# Tuning a minibinder against an acyl-CoA thioesterase

The starting design is a 68-residue minibinder that lays its fourth strand alongside a strand of the target, an acyl-CoA thioesterase from Acidobacteriota, and rests its helix against a neighbouring target helix.

Target sequence: MPFRHPVTVQFDDADPRGILFYGRIHILAHRAFEAFVAAEVVDRWEDWFLADAFIVPIRQATATFHRPMRPGQRYVAEVSVSRIGESSFEVGTRFLEEADEGKVCAETRVTHVFADPARFRSMAIPAGIRSRLEAHLARQ

Starting binder: MVEYEVLKEEEFERDGEKIRRLEARDDEGNIYVLVKDDDSFTVSVFFPYGANYELLLNSEELIRKFLS

Here is the predicted structure of the unmutated complex.
């Protein structure tokens, strides 16, 4: 079952036509990602976002837009892990209309890489984190 | 304002659907691929040196120009 996070498009997230700025999808996806990590992957938010032993930069991001997203509409972000490698993992997020979840408005895929902050080189995903990410691996 | 170098720009037809594709590079070496078809728009960004999520916001002006 994918992790779900409520999404609100604020007035300032939209252009004068009332449509979400395309780049703002990544802010919404990141908020859902923080909630996912805090709820499902680590015991405390600080264990990831303020960790000393690793950083988790983004290597690649893709966003696909099917339907406009607008202020005043309610959406849900469905978060899942779509791929896990040795040092990297990919998170997929689907943005669904809350009133009609058959309508996928947008989707993102973001590849994260664990890296050693002292050496700026990739490192293996820590075992505890890996186990929890694997529990959310989407069925192919 | 981020400067972009257009690496490739193409328009073609597949299965009766017109598709536009743009590939560009910024001055940090990040690669952007934009694809528009009748039903959807896709933006991919590749960060050879890694990025935080805030760098994903940098593509907005390129997207606006592509879709205008």

Backbone hydrogen bonds join binder residues 41, 43, 45 and 47 to target Phe65, Ala63, Ala61 and Arg59, while the binder helix covers the target face running from Phe21 to His30. All structures and binding effects here come from computation, not measurement. Each variant is built on, and compared with, the best design so far, called the parent sequence.

## The paired strand and its helical neighbours

We begin with tyrosine in place of binder Phe46, which rests on target Gln60. Per the model, this probably leaves recognition of the target intact. Tyrosine meets the same glutamine, and its hydroxyl apparently adds nothing useful, so phenylalanine stays.

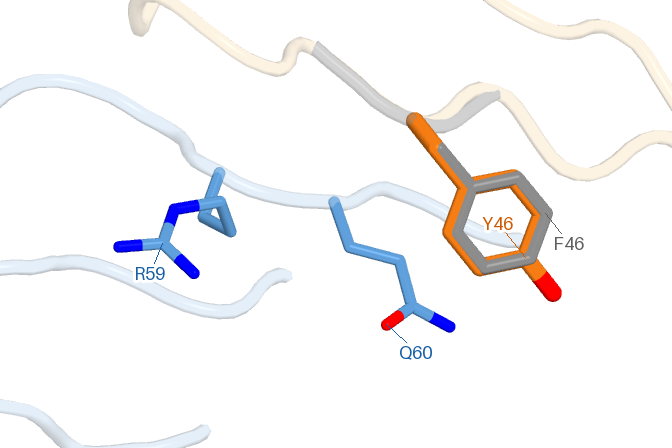
Tyrosine in place of binder Phe46 near target Arg59 and Gln60, with the old side chain gray, the new one orange and target residues blue. Each close-up shows one of several predicted models, with close polar atoms joined by dashes; some don't hold up in repeat predictions, and the text doesn't count them.

Next door, asparagine goes in place of binder Phe47, whose ring lies against target Ile58 and Arg59. The computed call: worse. The backbone bond and packing with Arg59 survive, but the Ile58 contact disappears. A small polar amide probably cannot cover that hydrophobic side chain as the ring does.

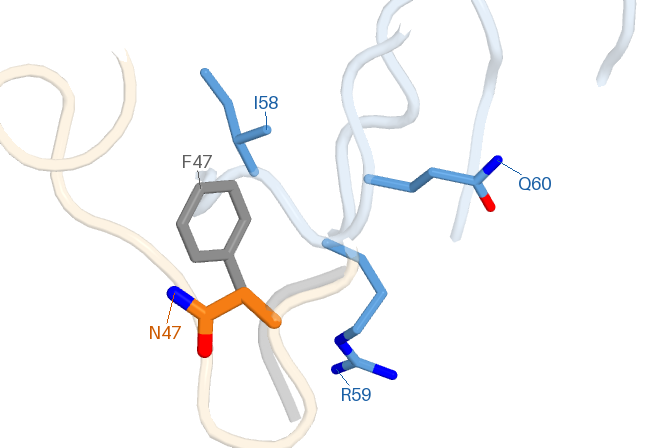
Asparagine in place of binder Phe47, with target Ile58, Arg59 and Gln60.

Now take leucine in place of binder Phe41, which touches target Tyr22 and Phe65, together with valine in place of binder Tyr53, which touches target His30. It would seem that the pair leaves predicted affinity higher. Leucine keeps the aromatic partners, while valine meets target His26 and Ile27 as well as His30. Compact aliphatic groups may settle better here, though neither mutation can be credited alone. Both enter the parent sequence.

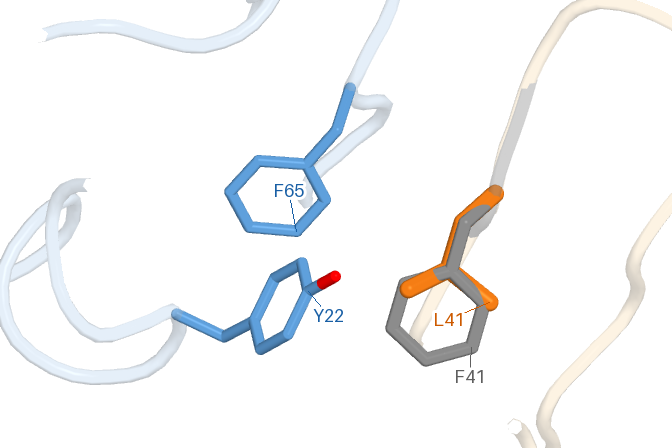
Leucine in place of binder Phe41, with target Tyr22 and Phe65.

The next variant has lysine in place of binder Leu41, histidine in place of Ser44 and glycine in place of Glu60. The leucine sits against target Tyr22 and Phe65, and the serine hydrogen-bonds to target Thr62. The glutamate touches target Phe21 and Tyr22 and hydrogen-bonds to the backbone of Tyr22 and Gly23. Against the parent sequence, the predicted outcome is a large loss.

Lysine retains only the backbone bond to Phe65, histidine touches Thr62 without bonding, and glycine scarcely reaches the target. Packing shifts elsewhere too, with binder Leu67 leaving target Tyr22 and binder Val43 meeting it. Lost hydrophobic cover and lost hydrogen bonds could both contribute.

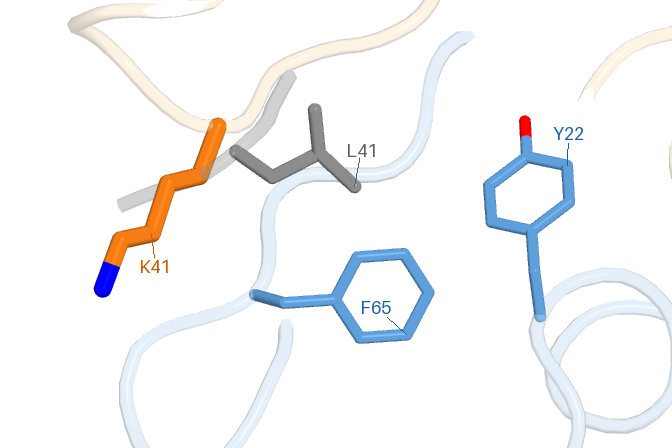
Lysine in place of binder Leu41, with target Tyr22 and Phe65.

Back beside target Gln60, consider lysine in place of binder Phe46. This variant is expected to bind about as well as the parent sequence. Lysine also leans on Gln60, suggesting that this contact needs no aromatic ring. The parent sequence is unchanged.

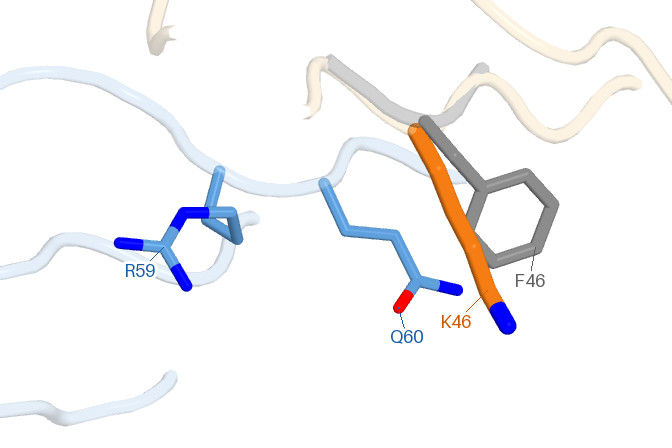
Lysine in place of binder Phe46, with target Arg59 and Gln60.

## The helix face and the ends of the strand

Isoleucine goes in place of binder Ser59, a helix residue with no consistent target contact. With this mutation, predicted affinity rises. Isoleucine reaches target Gly23, and binder Val53 picks up target Ile58. Glycine leaves the target's helical backbone exposed, and a larger nonpolar side chain plausibly covers it. Ile59 is carried forward.

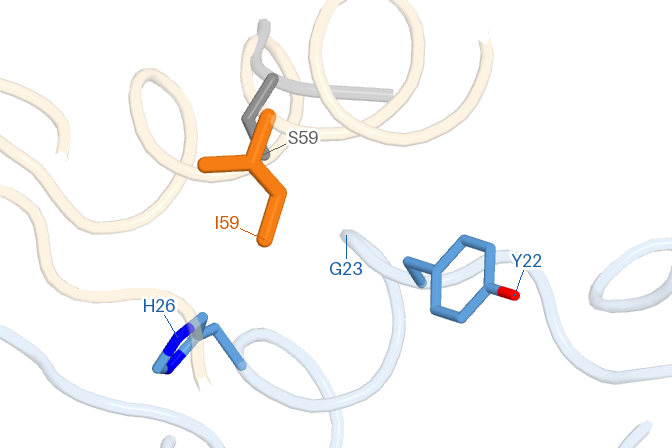
Isoleucine in place of binder Ser59, with target Tyr22, Gly23 and His26.

Next come asparagine in place of binder Ser40, leucine in place of Phe46 and serine in place of Ala51. Ser40 only grazes target Thr64, Phe65 and His66, Phe46 rests on target Gln60, and Ala51, in a loop, bonds backbone to backbone with target Ile58. Per the model, the combination probably impairs recognition severely. Asparagine gains a hydrogen bond to His66, leucine shifts to target Arg59, and serine keeps the backbone bond, but binder Val53 loses Ile58. These contacts do not single out a culprit.

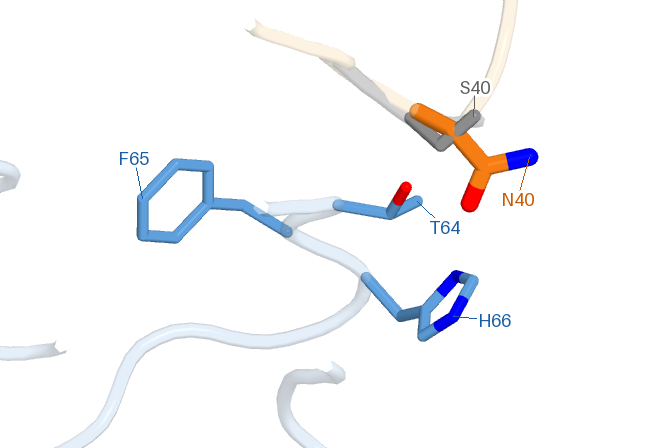
Asparagine in place of binder Ser40, with target Thr64, Phe65 and His66.

What about histidine in place of binder Ala51, the backbone partner of target Ile58? Modelled affinity would seem to end up far lower. The backbone bond persists, while binder Arg64 loses its salt bridge to target Asp15 and moves away from the like charge of target Arg17. The loop may accommodate a larger side chain poorly, although the local contacts do not show why.

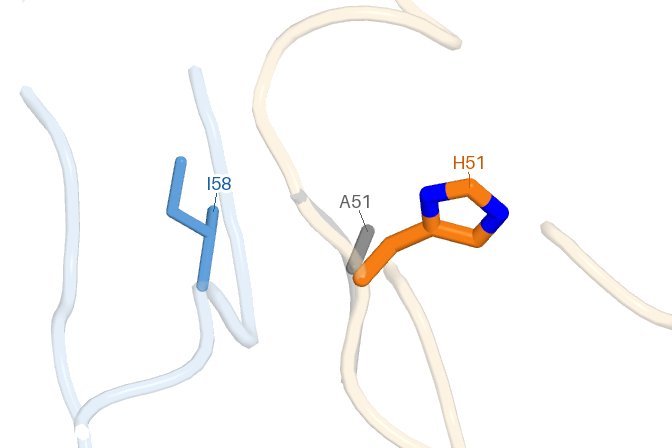
Histidine in place of binder Ala51, with target Ile58.

## Between strand and helix

Aspartate goes in place of binder Val43, which pairs through its backbone with target Ala63. The predicted call: worse. The pairing holds and aspartate adds a hydrogen bond to target His26, but binder Ile59 comes off target Gly23. The new bond probably cannot repay the cost of partly burying a charge and giving up a good strand-forming residue.

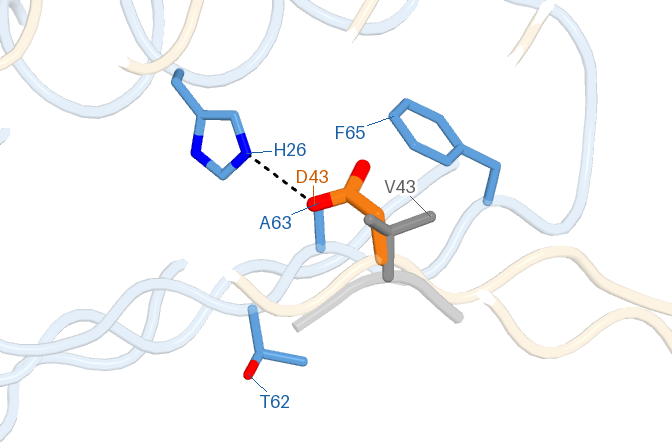
Aspartate in place of binder Val43, with target His26, Thr62, Ala63 and Phe65.

Another variant combines isoleucine in place of binder Val6, proline in place of Leu56 and valine in place of Ile63. Val6 has no regular target partner, Leu56 nestles against target His26 and Ala61, and Ile63 touches target Tyr22. The computed outcome, relative to the parent sequence, is a loss.

Ile6 stays out of contact and Val63 keeps Tyr22, but proline gives up the leucine's packing. Binder Val53 loses target His26, Ile27 and Ile58, while binder Leu55 moves onto His26 and Ile58. Proline distorting the helix is a plausible cause, though it is not tested alone.

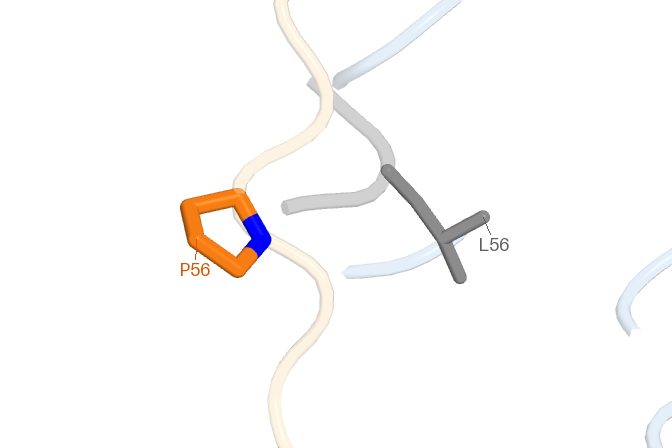
Proline in place of binder Leu56, with the old binder superimposed on the new pose.

Now try methionine in place of binder Val53, which contacts target His26, Ile27, His30 and Ile58. By prediction, this variant should bind much less tightly than the parent sequence. Methionine keeps the helical partners but misses Ile58, and binder Leu57 loses target Gly23 and Arg24. The longer side chain may prevent the helix from seating closely.

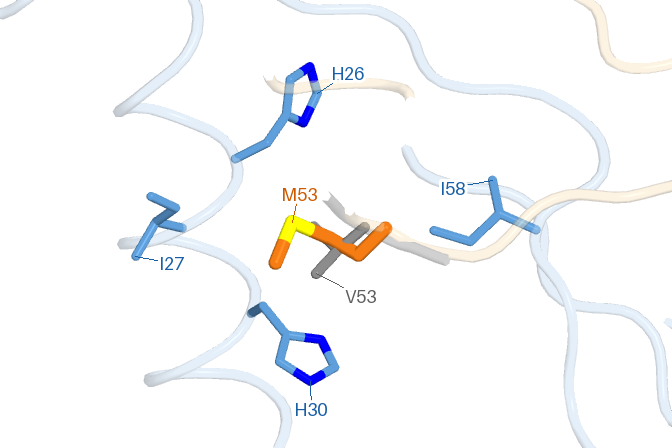
Methionine in place of binder Val53, with target His26, Ile27, His30 and Ile58.

## Across the loop, helix and strand

Glycine in place of binder Phe46 comes with valine in place of Ala51, changing the residues that meet target Gln60 and the backbone of target Ile58, respectively. With these mutations, predicted affinity falls sharply. Glycine only brushes target Arg59 and Gln60, valine preserves the backbone bond, and binder Ser44 gains packing against target Thr62. A floppier strand, a crowded loop or both could be responsible.

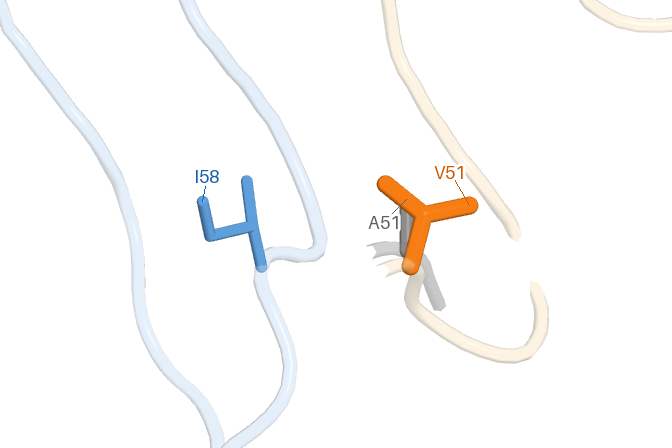
Valine in place of binder Ala51, with target Ile58, in the variant that also carries Gly46.

On the helix, threonine goes in place of binder Ile59, which covers target Gly23. Per the model, this probably impairs recognition. Threonine hardly reaches the glycine. Like the original serine, it appears too short and polar for this patch.

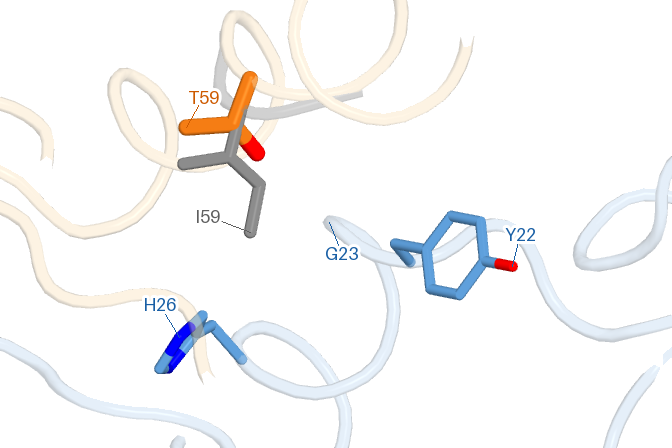
Threonine in place of binder Ile59, with target Tyr22, Gly23 and His26.

Next is tryptophan in place of binder Glu60, which lies against target Phe21 and Tyr22 and bonds to the backbone of Tyr22 and Gly23. The computed call: far worse. Tryptophan retains only Phe21, and other helix contacts go, including the salt bridge from binder Arg64 to target Asp15. Glutamate probably caps the free backbone NH groups at the start of the target helix, which an indole cannot do.

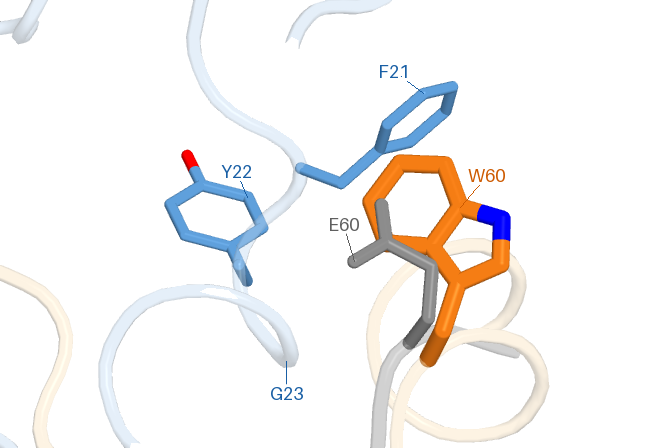
Tryptophan in place of binder Glu60, with target Phe21, Tyr22 and Gly23.

Valine in place of binder Ala51 now appears alone, at the backbone link to target Ile58. It would seem to leave predicted affinity far lower. The link remains, so the contacts offer no explanation, but this mutation could suffice to account for the earlier loss alongside Gly46. Every replacement tried here is larger than alanine, suggesting tight limits on space or loop shape.

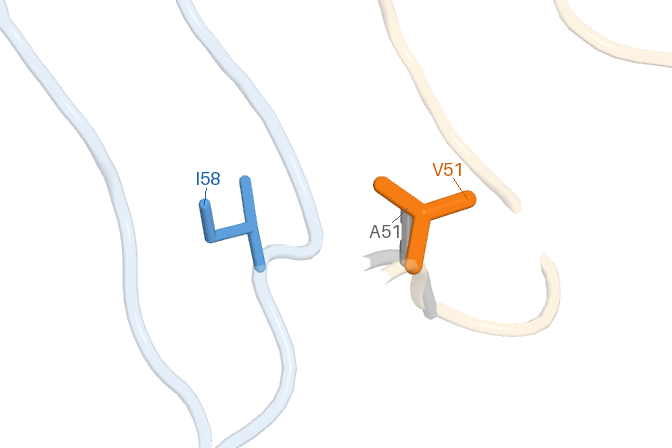
Valine in place of binder Ala51, with target Ile58.

Consider histidine in place of binder Met1, threonine in place of Ser44 and valine in place of Ile63. Met1 makes no lasting target contact, Ser44 hydrogen-bonds to target Thr62, and Ile63 touches target Tyr22. Against the parent sequence, the predicted outcome is a gain.

His1 remains unengaged, Val63 keeps Tyr22, and threonine preserves the hydrogen bond while reaching target Gln60. Binder Ile59 and Arg64 add packing against target Tyr22 and Asp15, respectively. Threonine's extra methyl and preference for strands may help, but its effect is not isolated. All three mutations are kept.

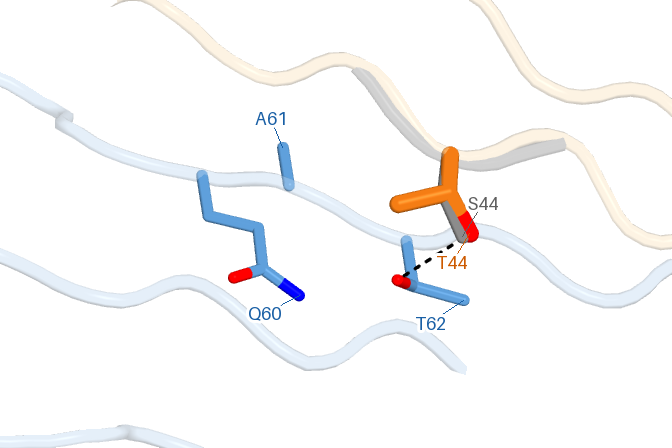
Threonine in place of binder Ser44, with target Gln60, Ala61 and Thr62.

## The whole interface

That variant is the best overall, carrying His1, Leu41, Thr44, Val53, Ile59 and Val63. Its interface is modelled with confidence, and its predicted binding is far better than the starting design's.

Final binder: HVEYEVLKEEEFERDGEKIRRLEARDDEGNIYVLVKDDDSLTVTVFFPYGANVELLLNIEELVRKFLS

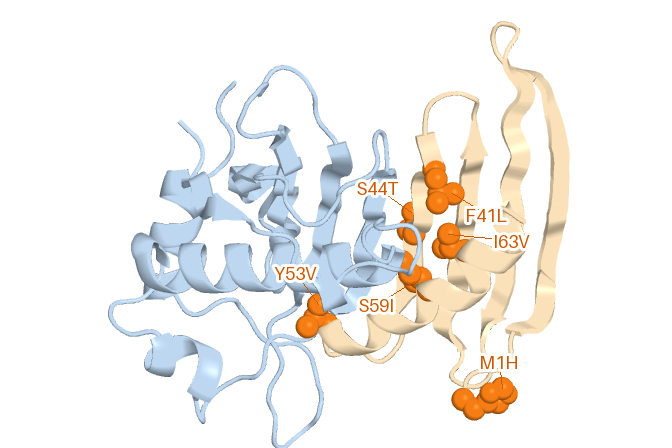
The final complex, with the target pale blue, the binder pale orange and side chains that differ from the start as orange spheres.

The predictions favor a binder strand paired along target Arg59 to Phe65, with hydrophobic residues at binder positions 41 and 47, valine at 43 and a small hydroxyl-bearing residue at 44. Position 46 accepts phenylalanine, tyrosine or lysine, whereas the loop prefers alanine at 51. On the binder helix, they favor compact valine at 53, leucine at 56, isoleucine at 59 over target Gly23, an aliphatic residue at 63 against target Tyr22, and glutamate at 60 to meet the target backbone.

They argue against enlarging binder position 51, lengthening 53, putting aspartate at 43, using small polar residues at 47 or 59, or giving up Glu60. Lysine at 41 and proline at 56 also look risky, though that evidence comes only from combined mutations.